The target is a bacteriocin immunity protein, of the kind that protects a bacterium from its own toxin. Its site is mostly helical, with aromatic side chains and a methionine lying among acidic and other polar residues.

Target sequence: MVVQLSNTELKQIFNNLIAGELSREDADRWAYKMMQAFDNDSLEFIPSSDESKLWEGVQYLFGIDTMEEPGEYIHTIEEIEEEFNRKWNS

The binder is an antibody Fv with this starting sequence: VH: QVQLQESGAELMKPGASVKLSCKTSGYVVRLITLEWLKQRPGHGLEWVGEIDLENGKAKYNEKFKGRATFTADTSSNMAYMQLSSLTTEDSAIYYCARTWFPPIFPFKYWGQGTSVTVSS VL: DIVMTQSPSSLSVSAGEKVTLSCKSSQSAFYEKYDINLLAWYQQKPGQAPKLLIYGGSFRKSGVPDRFTGSGSGTDFTLTISSVQAEDLAVYYCQNNLIYPITFGAGTKLELK

Backbone model:
């Protein structure tokens, strides 16, 4: 079954994460599903010309729930927002 | 599609160093890590280690630590393994392989292998 | 280090026969975070690089014939070839990559009579 990934969907995931409406754990699980689909040749990028950008976004979100210290994520929401604005929010 | 092209066969003397290369081409999707593997007849596949292509950090199998060194040149899509203090035990085929995020994802893309022969 | 034990070390069968290859891991391959076994099977034909057949213990890589079936969980895994073909002559390796160093089994050599 083909899974589709668009700029709109990636932006929605980031916006929900930054707003606190999606946990880092849920963002990670979403990214894992995208990576599974890609590894099984069932992921389609919409548009295909944005493949590199979209894939970088998936890779950034994969493991976003990693903690550097107990109770401390590797990235703050502010850092996530900065990276989103720099790479994916245009 | 993603392709890994490895350097050519090497004939080496004991005590020398060899530098093997692996070039990634094709599809533009980023692969985070590059793996190096050793295969001797009768010994199966042995993991030499990996390099994270985003931050340049390497992990080595303890058996090769101190003798194997991984580097990369991302501008040319090249990765390198240098193996020093060669012995006849290092005679093998060496593969590069790439994956998304170890240990989660298996090795999807493989080079053709580079034969290294060490003889006195 | 995880020890991966494959059996048999080799077998010789006629085309069309069903074969079953065993892979046992000294530690569970189950990764609870993603509810998946980090166990893969590779096929290596003579003179070629290994090729991924099965990942996650049981998921067939795209393009792999459906005669190849992976099963099992935790520490015990099986690769079944329901009807062996001439092109299946190869060495088969399993890999548990849950813990570093990444470790492969010693392989099972499949020969056709």
């Amino acid at each position: 079954m083909v899974v589709q990934l668009s700029n709109t969907e990636l932006k929605q995931i980031f916006n929900n994460l930054i707003a606190g409406e999606l946990s880092r754990e849920d963002a990670d699980r979403w990214a894992y599903k995208m990576m599974q689909a890609f590894d099984n040749d069932s992921l389609e990028f919409i548009p295909s010309s944005d493949e590199s950008k979209l894939w970088e976004g998936v890779q950034y979100l994969f493991g976003i729930d990693t903690m550097e210290e107990p109770g401390e994520y590797i990235h703050t929401i502010e850092e996530i927002e900065e990276e989103f604005n720099r790479k994916w929010n245009s | 599609q993603v392709q890994l092209q490895e350097s050519g066969a090497e004939l080496m003397k004991p005590g020398a160093s060899v530098k093997l290369s692996c070039k990634t081409s094709g599809y533009v999707v980023r692969l985070i890590t590059l793996e190096w593997l050793k295969q001797r007849p009768g010994h199966g596949l042995e993991w030499v280690g990996e390099i994270d292509l985003e931050n340049g950090k390497a992990k080595y199998n303890e058996k090769f630590k101190g003798r194997a060194t991984f580097t990369a040149d991302t501008s040319s899509n090249m990765a390198y393994m240098q193996l020093s203090s060669l012995t006849t035990e290092d005679s093998a085929i060496y593969y590069c392989a790439r994956t998304w995020f170890p240990p989660i994802f298996p090795f999807k893309y493989w080079g053709q292998g580079t034969s290294v022969t060490v003889s006195s | 280090d995880i020890v991966m034990t494959q059996s048999p070390s080799s077998l010789s069968v006629s085309a069309g026969e069903k074969v079953t290859l065993s892979c046992k891991s000294s530690q569970s391959a189950f990764y609870e975070k993603y509810d998946i076994n980090l166990l893969a099977w590779y096929q290596q034909k003579p003179g070629q690089a290994p090729k991924l057949l099965i990942y996650g213990g049981s998921f067939r890589k795209s393009g792999v014939p459906d005669r190849f079936t992976g099963s099992g969980s935790g520490t015990d895994f099986t690769l079944t070839i329901s009807s062996v073909q001439a092109e299946d002559l190869a060495v088969y390796y399993c890999q548990n990559n849950l813990i570093y160093p990444i470790t492969f089994g010693a392989g099972t050599k499949l020969e056709l009579k």

Binder residues are marked HC (heavy chain) or LC (light chain) and numbered sequentially along each chain; unmarked residues belong to the target. All structures and outcomes here come from computation, not from measurement. Each round makes two replacements in the current lead, which is initially the starting design.

## Round 1: HC V29Y and LC Y34N

HC Val29 rests against Trp55. LC Tyr34, in CDR-L1, hydrogen-bonds to Asp28 and lies against Asp28, Arg29, Tyr32 and Phe62. With tyrosine and asparagine in their respective places, predicted affinity decreases sharply. No reliable pose emerges. Asparagine is probably too short to cover the ring's surface, though either replacement could be responsible.

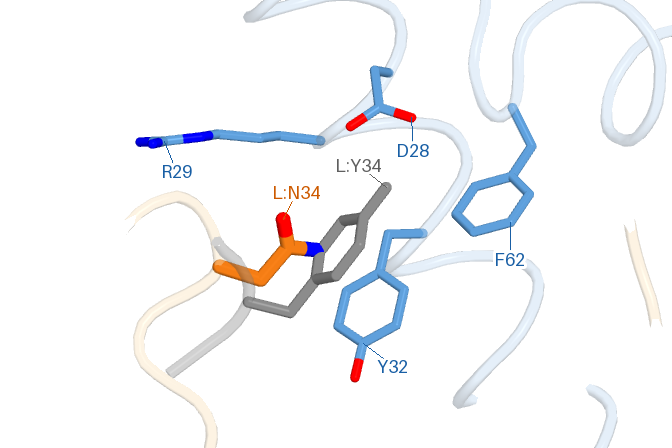
LC Y34N, with the old side chain gray, the new one orange, and target Asp28, Arg29, Tyr32 and Phe62 blue. In every panel, a dashed line is a polar contact in that particular model; the text counts only contacts that most of the models share.

## Round 2: HC L31H and LC Y34L

HC Leu31, which only grazes Gln59, becomes histidine, while LC Tyr34 becomes leucine. The result is a large decrease in predicted affinity, and the binder cannot be placed with confidence. Leucine offers no hydrogen bond to Asp28, which may contribute.

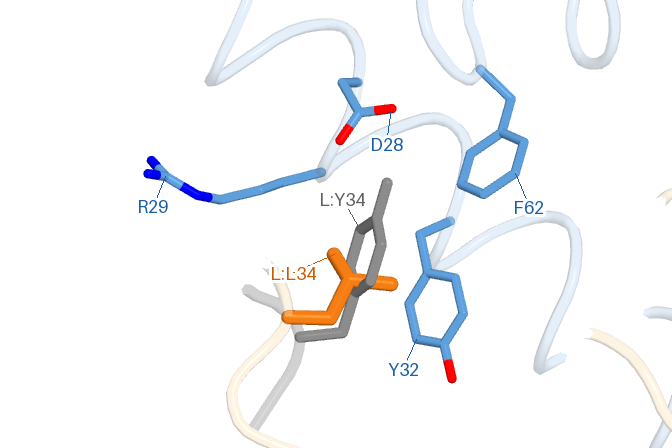
LC Y34L beside target Asp28, Arg29, Tyr32 and Phe62.

## Round 3: HC L31I and LC Y34W

The same positions now receive isoleucine near Gln59 and tryptophan near Asp28. Predicted affinity again decreases steeply. The pose is uncertain, but aromatic character alone seems insufficient at LC 34: the indole is bulkier than tyrosine's ring and lacks its hydroxyl.

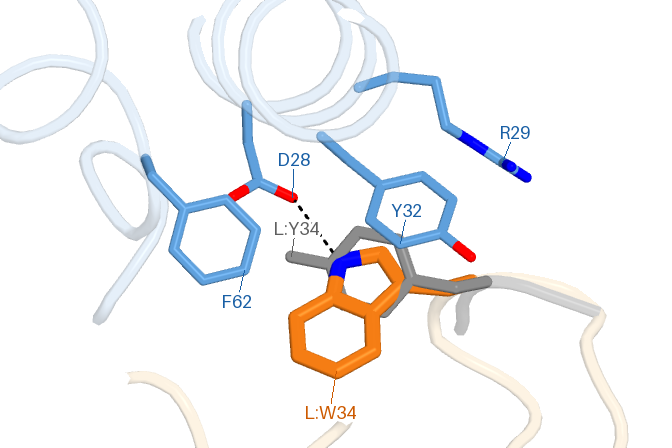
LC Y34W beside target Asp28, Arg29, Tyr32 and Phe62.

## Round 4: LC K33L and LC R60E

LC Lys33 forms salt bridges with Asp28 and Asp65 while lying against the like-charged Arg29; LC Arg60 just reaches Asn40. When they become leucine and glutamate, predicted affinity decreases greatly, with no dependable pose. Removing two positive charges and adding a negative one plausibly suits this acidic site poorly.

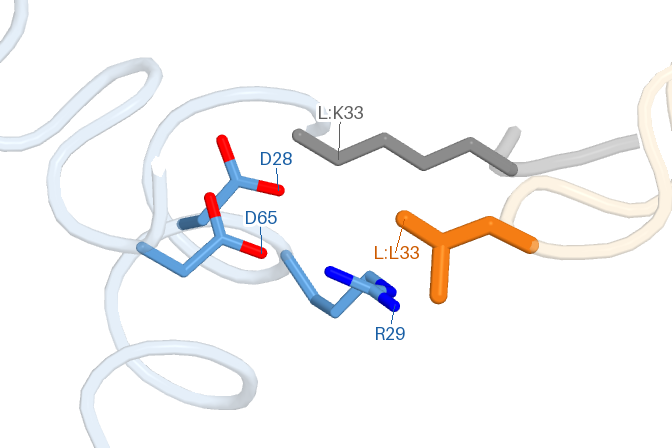
LC K33L with target Asp28, Arg29 and Asp65.

## Round 5: HC V29M and LC Y34V

Methionine replaces HC Val29 beside Trp55, and valine replaces LC Tyr34 beside Asp28. Predicted affinity decreases sharply, leaving the starting design as the current lead. The new contacts are unresolved. All four substitutes for LC Tyr34 lack its combination of ring and hydroxyl, a likely common cause, although none is tested alone.

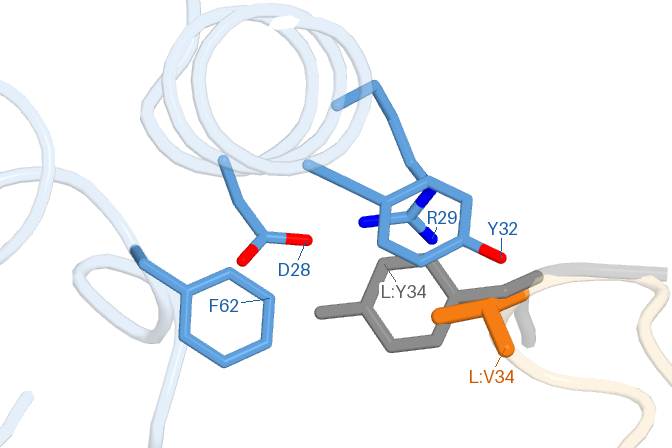
LC Y34V laid onto the earlier design's pose, with target Asp28, Arg29, Tyr32 and Phe62.

## Round 6: HC K108R and LC F59T

HC Lys108, in CDR-H3, hydrogen-bonds to the backbone of Phe38 and Asp39 and pairs with Asp41. LC Phe59 makes no lasting target contact. With arginine and threonine there, predicted affinity increases, and this design becomes the current lead.

Arginine keeps the Asp39 contacts and the Asp41 salt bridge but loses the bond to Phe38; threonine stays off the target. The broad guanidinium group may suit this acidic patch, but the contacts do not clearly explain the gain.

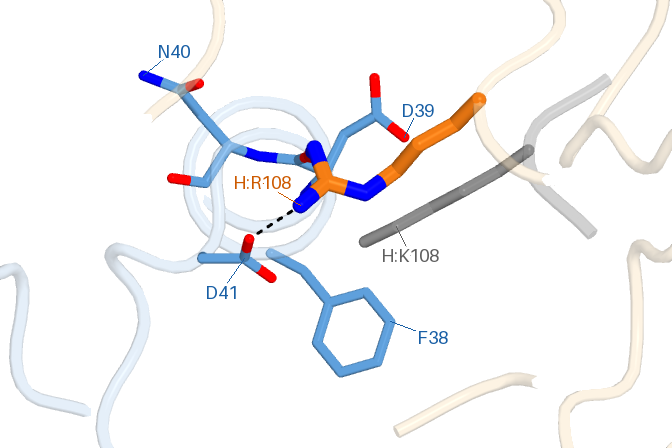
HC K108R with target Phe38, Asp39, Asn40 and Asp41.

## Round 7: HC F105L and LC K61F

In the current lead, HC Phe105 sits against Tyr32, Met35 and Phe62, and LC Lys61 only brushes Asn40. On changing them to leucine and phenylalanine, predicted affinity decreases. No trustworthy pose is available, but leucine may fill the aromatic and methionine cluster less well than a flat ring.

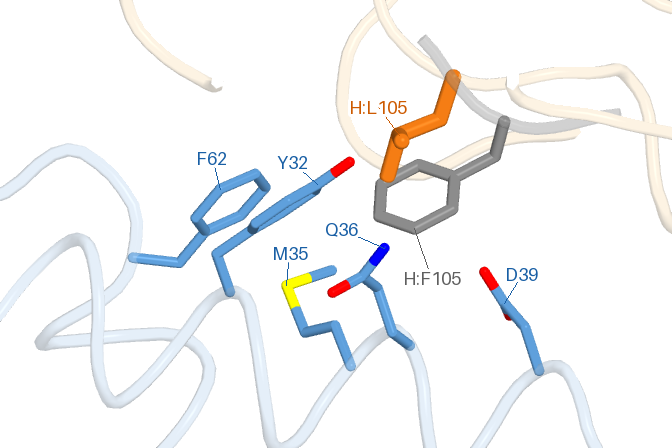
HC F105L with target Tyr32, Met35, Gln36, Asp39 and Phe62.

## Round 8: HC V29P and HC R30P

Prolines replace HC Val29, which touches Trp55, and HC Arg30, which contacts Gln59 and hydrogen-bonds to it through its own backbone. Predicted affinity is essentially unchanged, so the current lead stays. HC Pro29 meets Phe38, while HC Pro30 meets Trp55 and Gln59. The new packing may offset the lost hydrogen bond.

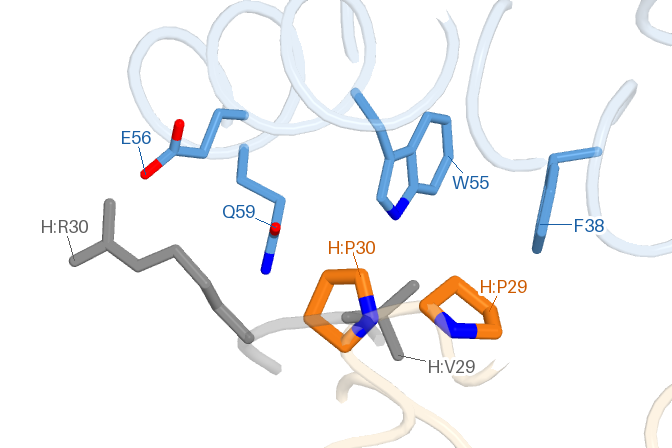
HC V29P and R30P with target Phe38, Trp55, Glu56 and Gln59.

## Round 9: HC R30P and HC W100E

Proline again replaces HC Arg30 beside Gln59. Glutamate replaces HC Trp100, which lies against Met35, Phe38 and Asp39 and hydrogen-bonds to Asp39. Predicted affinity decreases.

The modelled backbone bond to Gln59 persists, but glutamate retains only the Phe38 contact. Since the proline is tolerated in round 8, suspicion falls on the glutamate, which trades a large hydrogen-bond donor for a negative charge near an aspartate.

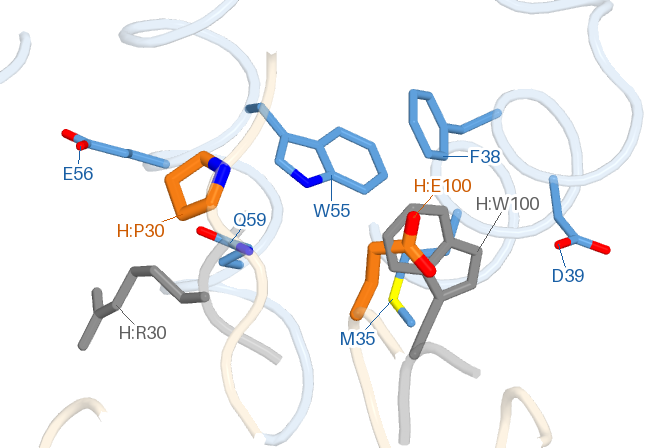
HC W100E and R30P with target Met35, Phe38, Asp39, Trp55, Glu56 and Gln59.

## Round 10: HC W100E and LC K61Y

The same replacement of HC Trp100 is paired with tyrosine for LC Lys61, at the edge of Asn40. A decrease in predicted affinity follows. Glutamate merely skims Trp55 and Gln59, and tyrosine finds no stable partner. HC Val29 also loses Trp55, HC Arg30 its bond to Gln59, and HC Phe105 its contact with Tyr32, suggesting that the indole helps seat both loops.

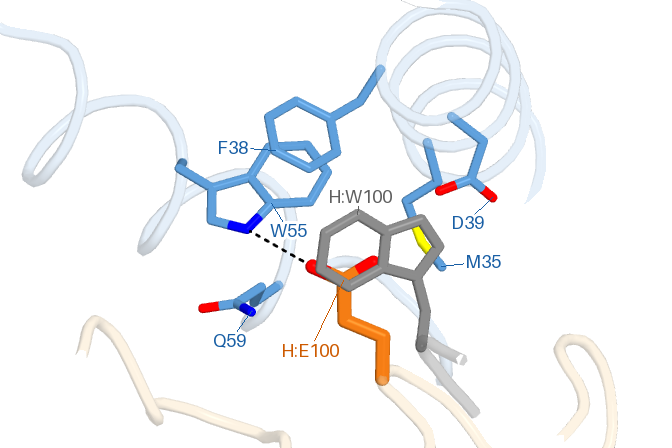
HC W100E with target Met35, Phe38, Asp39, Trp55 and Gln59.

## Round 11: HC W100D and LC I36V

Aspartate takes the place of HC Trp100, and valine that of LC Ile36, which lightly touches Tyr32 and Gln36. Predicted affinity decreases. Aspartate makes no persistent contact, and valine still grazes Tyr32. The binder shifts, with LC Tyr55 gaining a hydrogen bond to Asp39 as HC Arg108 loses its own. A short carboxylate appears unable to cover Met35 and Phe38.

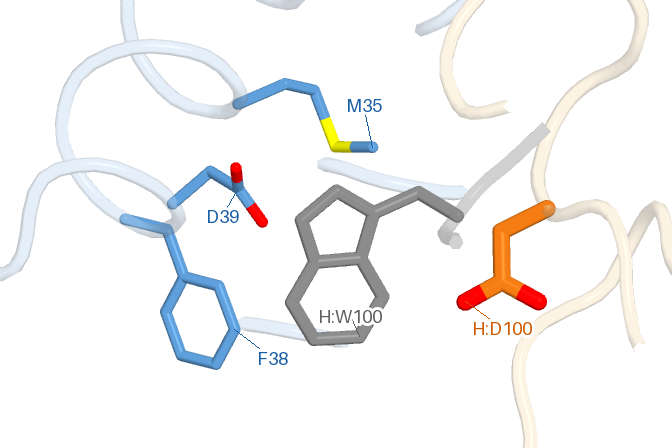
HC W100D with target Met35, Phe38 and Asp39.

## Round 12: HC D52L and HC F101Y

HC Asp52, without a regular target contact, becomes leucine; HC Phe101, resting on Phe62, becomes tyrosine. Predicted affinity increases, and both replacements enter the current lead.

Leucine remains out of contact and tyrosine only brushes Phe62, where HC Pro102 now packs in place of HC Ile104. Removing a negative charge or resettling CDR-H3 might help, but the direct contacts give no clear reason.

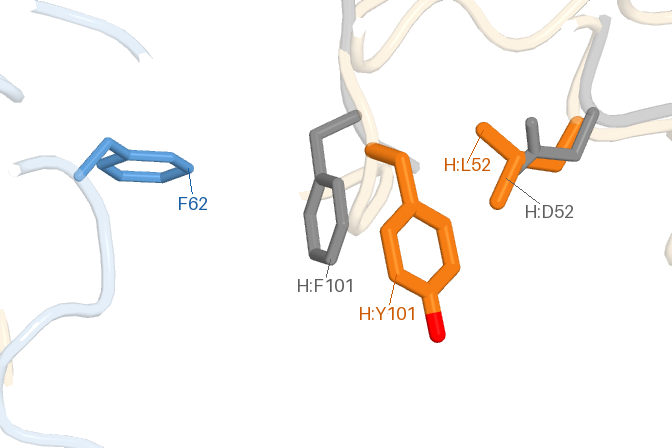
HC F101Y and D52L with target Phe62.

## Round 13: HC W100D and LC I102L

HC Trp100, which now also touches Trp55, becomes aspartate, and LC Ile102, with no consistent target contact, becomes leucine. Predicted affinity decreases steeply. Aspartate scarcely reaches Gln59, and leucine gains no contact. The pose moves, taking CDR-H1 contacts from Trp55 and Gln59 to Ile64, Thr66 and His75, as might follow the loss of an anchor.

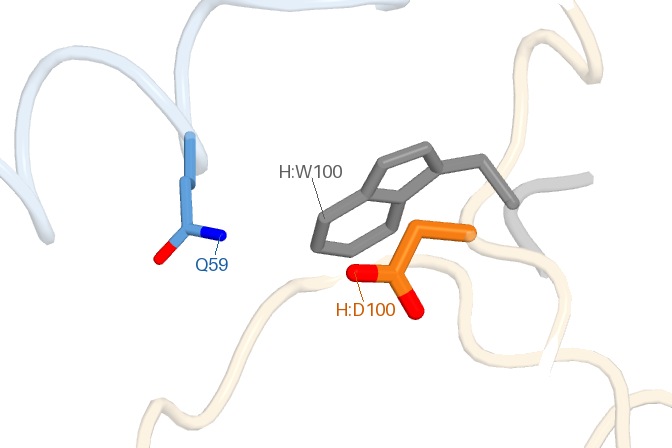
HC W100D near target Gln59, with the old binder laid onto the new pose.

## Round 14: HC L31T and HC W100D

Threonine replaces HC Leu31, now seated against Gln59, while aspartate again replaces HC Trp100. The decrease in predicted affinity is large. Neither new residue holds a target contact. HC Tyr101 picks up Met35 and Gln59, but HC Pro102 and HC Phe105 lose Phe62, so the rearranged loop apparently cannot compensate.

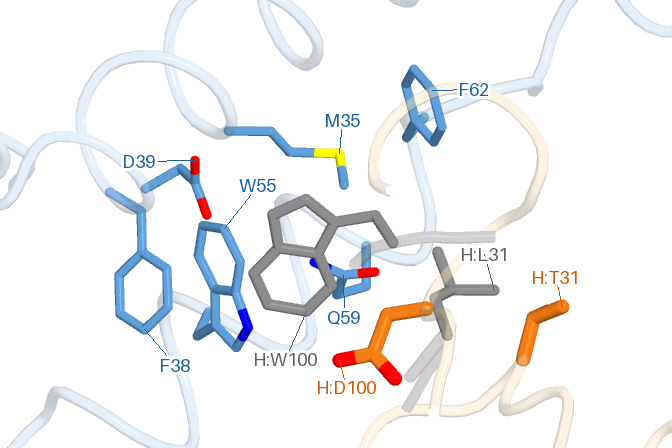
HC W100D and L31T with target Met35, Phe38, Asp39, Trp55, Gln59 and Phe62.

## Round 15: HC W100I and HC R108Y

HC Trp100 and HC Arg108 both hydrogen-bond to Asp39, and the arginine also pairs with Asp41. With isoleucine and tyrosine in their places, predicted affinity decreases greatly. In a shifted pose, isoleucine meets Phe62 and tyrosine bonds to Asp39, but the salt bridge is gone. Hydrophobicity alone may not suffice at HC 100, though the lost charge confounds that reading.

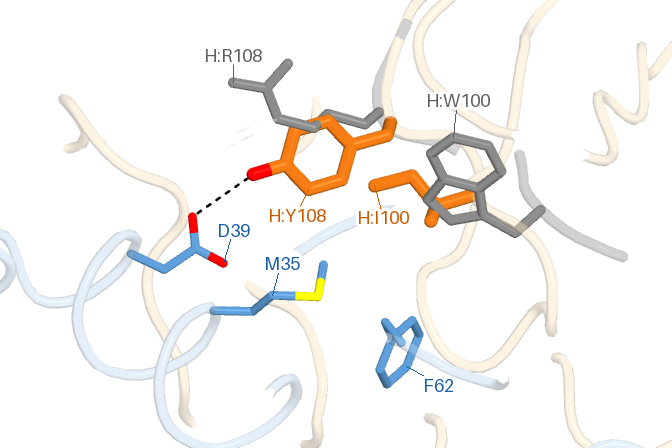
HC W100I and R108Y near target Met35, Asp39 and Phe62, with the old binder laid onto the new pose.

## Round 16: HC I104V and LC K61F

HC Ile104 makes glancing contact with Tyr32, as LC Lys61 does with Asn40. When they become valine and phenylalanine, predicted affinity increases, and both are kept.

Valine packs against Tyr32 and hydrogen-bonds to it through its own backbone, while phenylalanine lies on Asn40. HC Phe105 gains Gln36, and LC Ser62 loses a hydrogen bond to Asp41. The smaller valine may let CDR-H3 settle closer, though either replacement could supply the gain. The tolerance of LC K61F here points to HC F105L as the likelier liability in round 7.

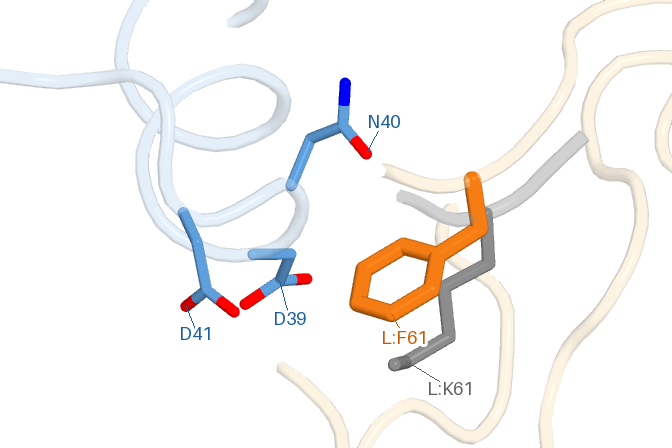
LC K61F with target Asp39, Asn40 and Asp41.

## What the predictions favor

The round 16 design is the best overall, with predicted affinity far above that of the start. It carries HC D52L, F101Y, I104V and K108R, together with LC F59T and K61F.

Final sequence: VH: QVQLQESGAELMKPGASVKLSCKTSGYVVRLITLEWLKQRPGHGLEWVGEILLENGKAKYNEKFKGRATFTADTSSNMAYMQLSSLTTEDSAIYYCARTWYPPVFPFRYWGQGTSVTVSS VL: DIVMTQSPSSLSVSAGEKVTLSCKSSQSAFYEKYDINLLAWYQQKPGQAPKLLIYGGSTRFSGVPDRFTGSGSGTDFTLTISSVQAEDLAVYYCQNNLIYPITFGAGTKLELK

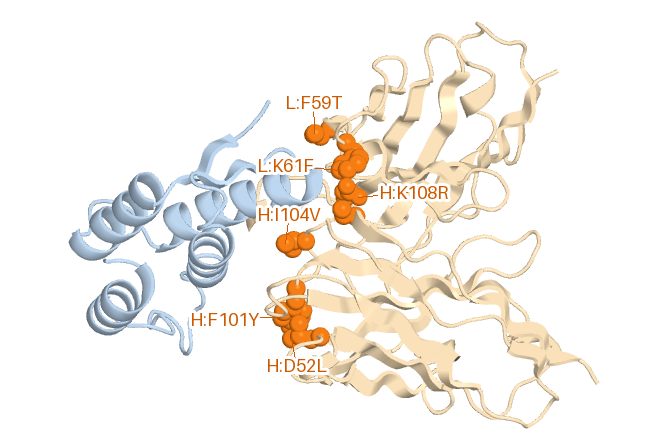
The final complex, with the target pale blue, the binder pale orange and the side chains that differ from the start as orange spheres.

The predictions favor an aromatic core: tryptophan at HC 100 to cover Met35, Phe38 and Trp55 and bond to Asp39; phenylalanine at HC 105 against Tyr32, Met35 and Phe62; and tyrosine at LC 34 to pack and bond at Asp28. Positive charges flank it, with lysine at LC 33 for Asp28 and Asp65 and arginine at HC 108 for Asp41. Valine at HC 104 and phenylalanine at LC 61 are favored together, while HC 29 and 30 tolerate a pair of prolines.

Because the replacements come in pairs, each single-position preference is an inference. The predictions weigh most consistently against an acid at HC 100 and against replacing LC Tyr34, and more tentatively against shrinking HC Phe105 or removing the flanking positive charges.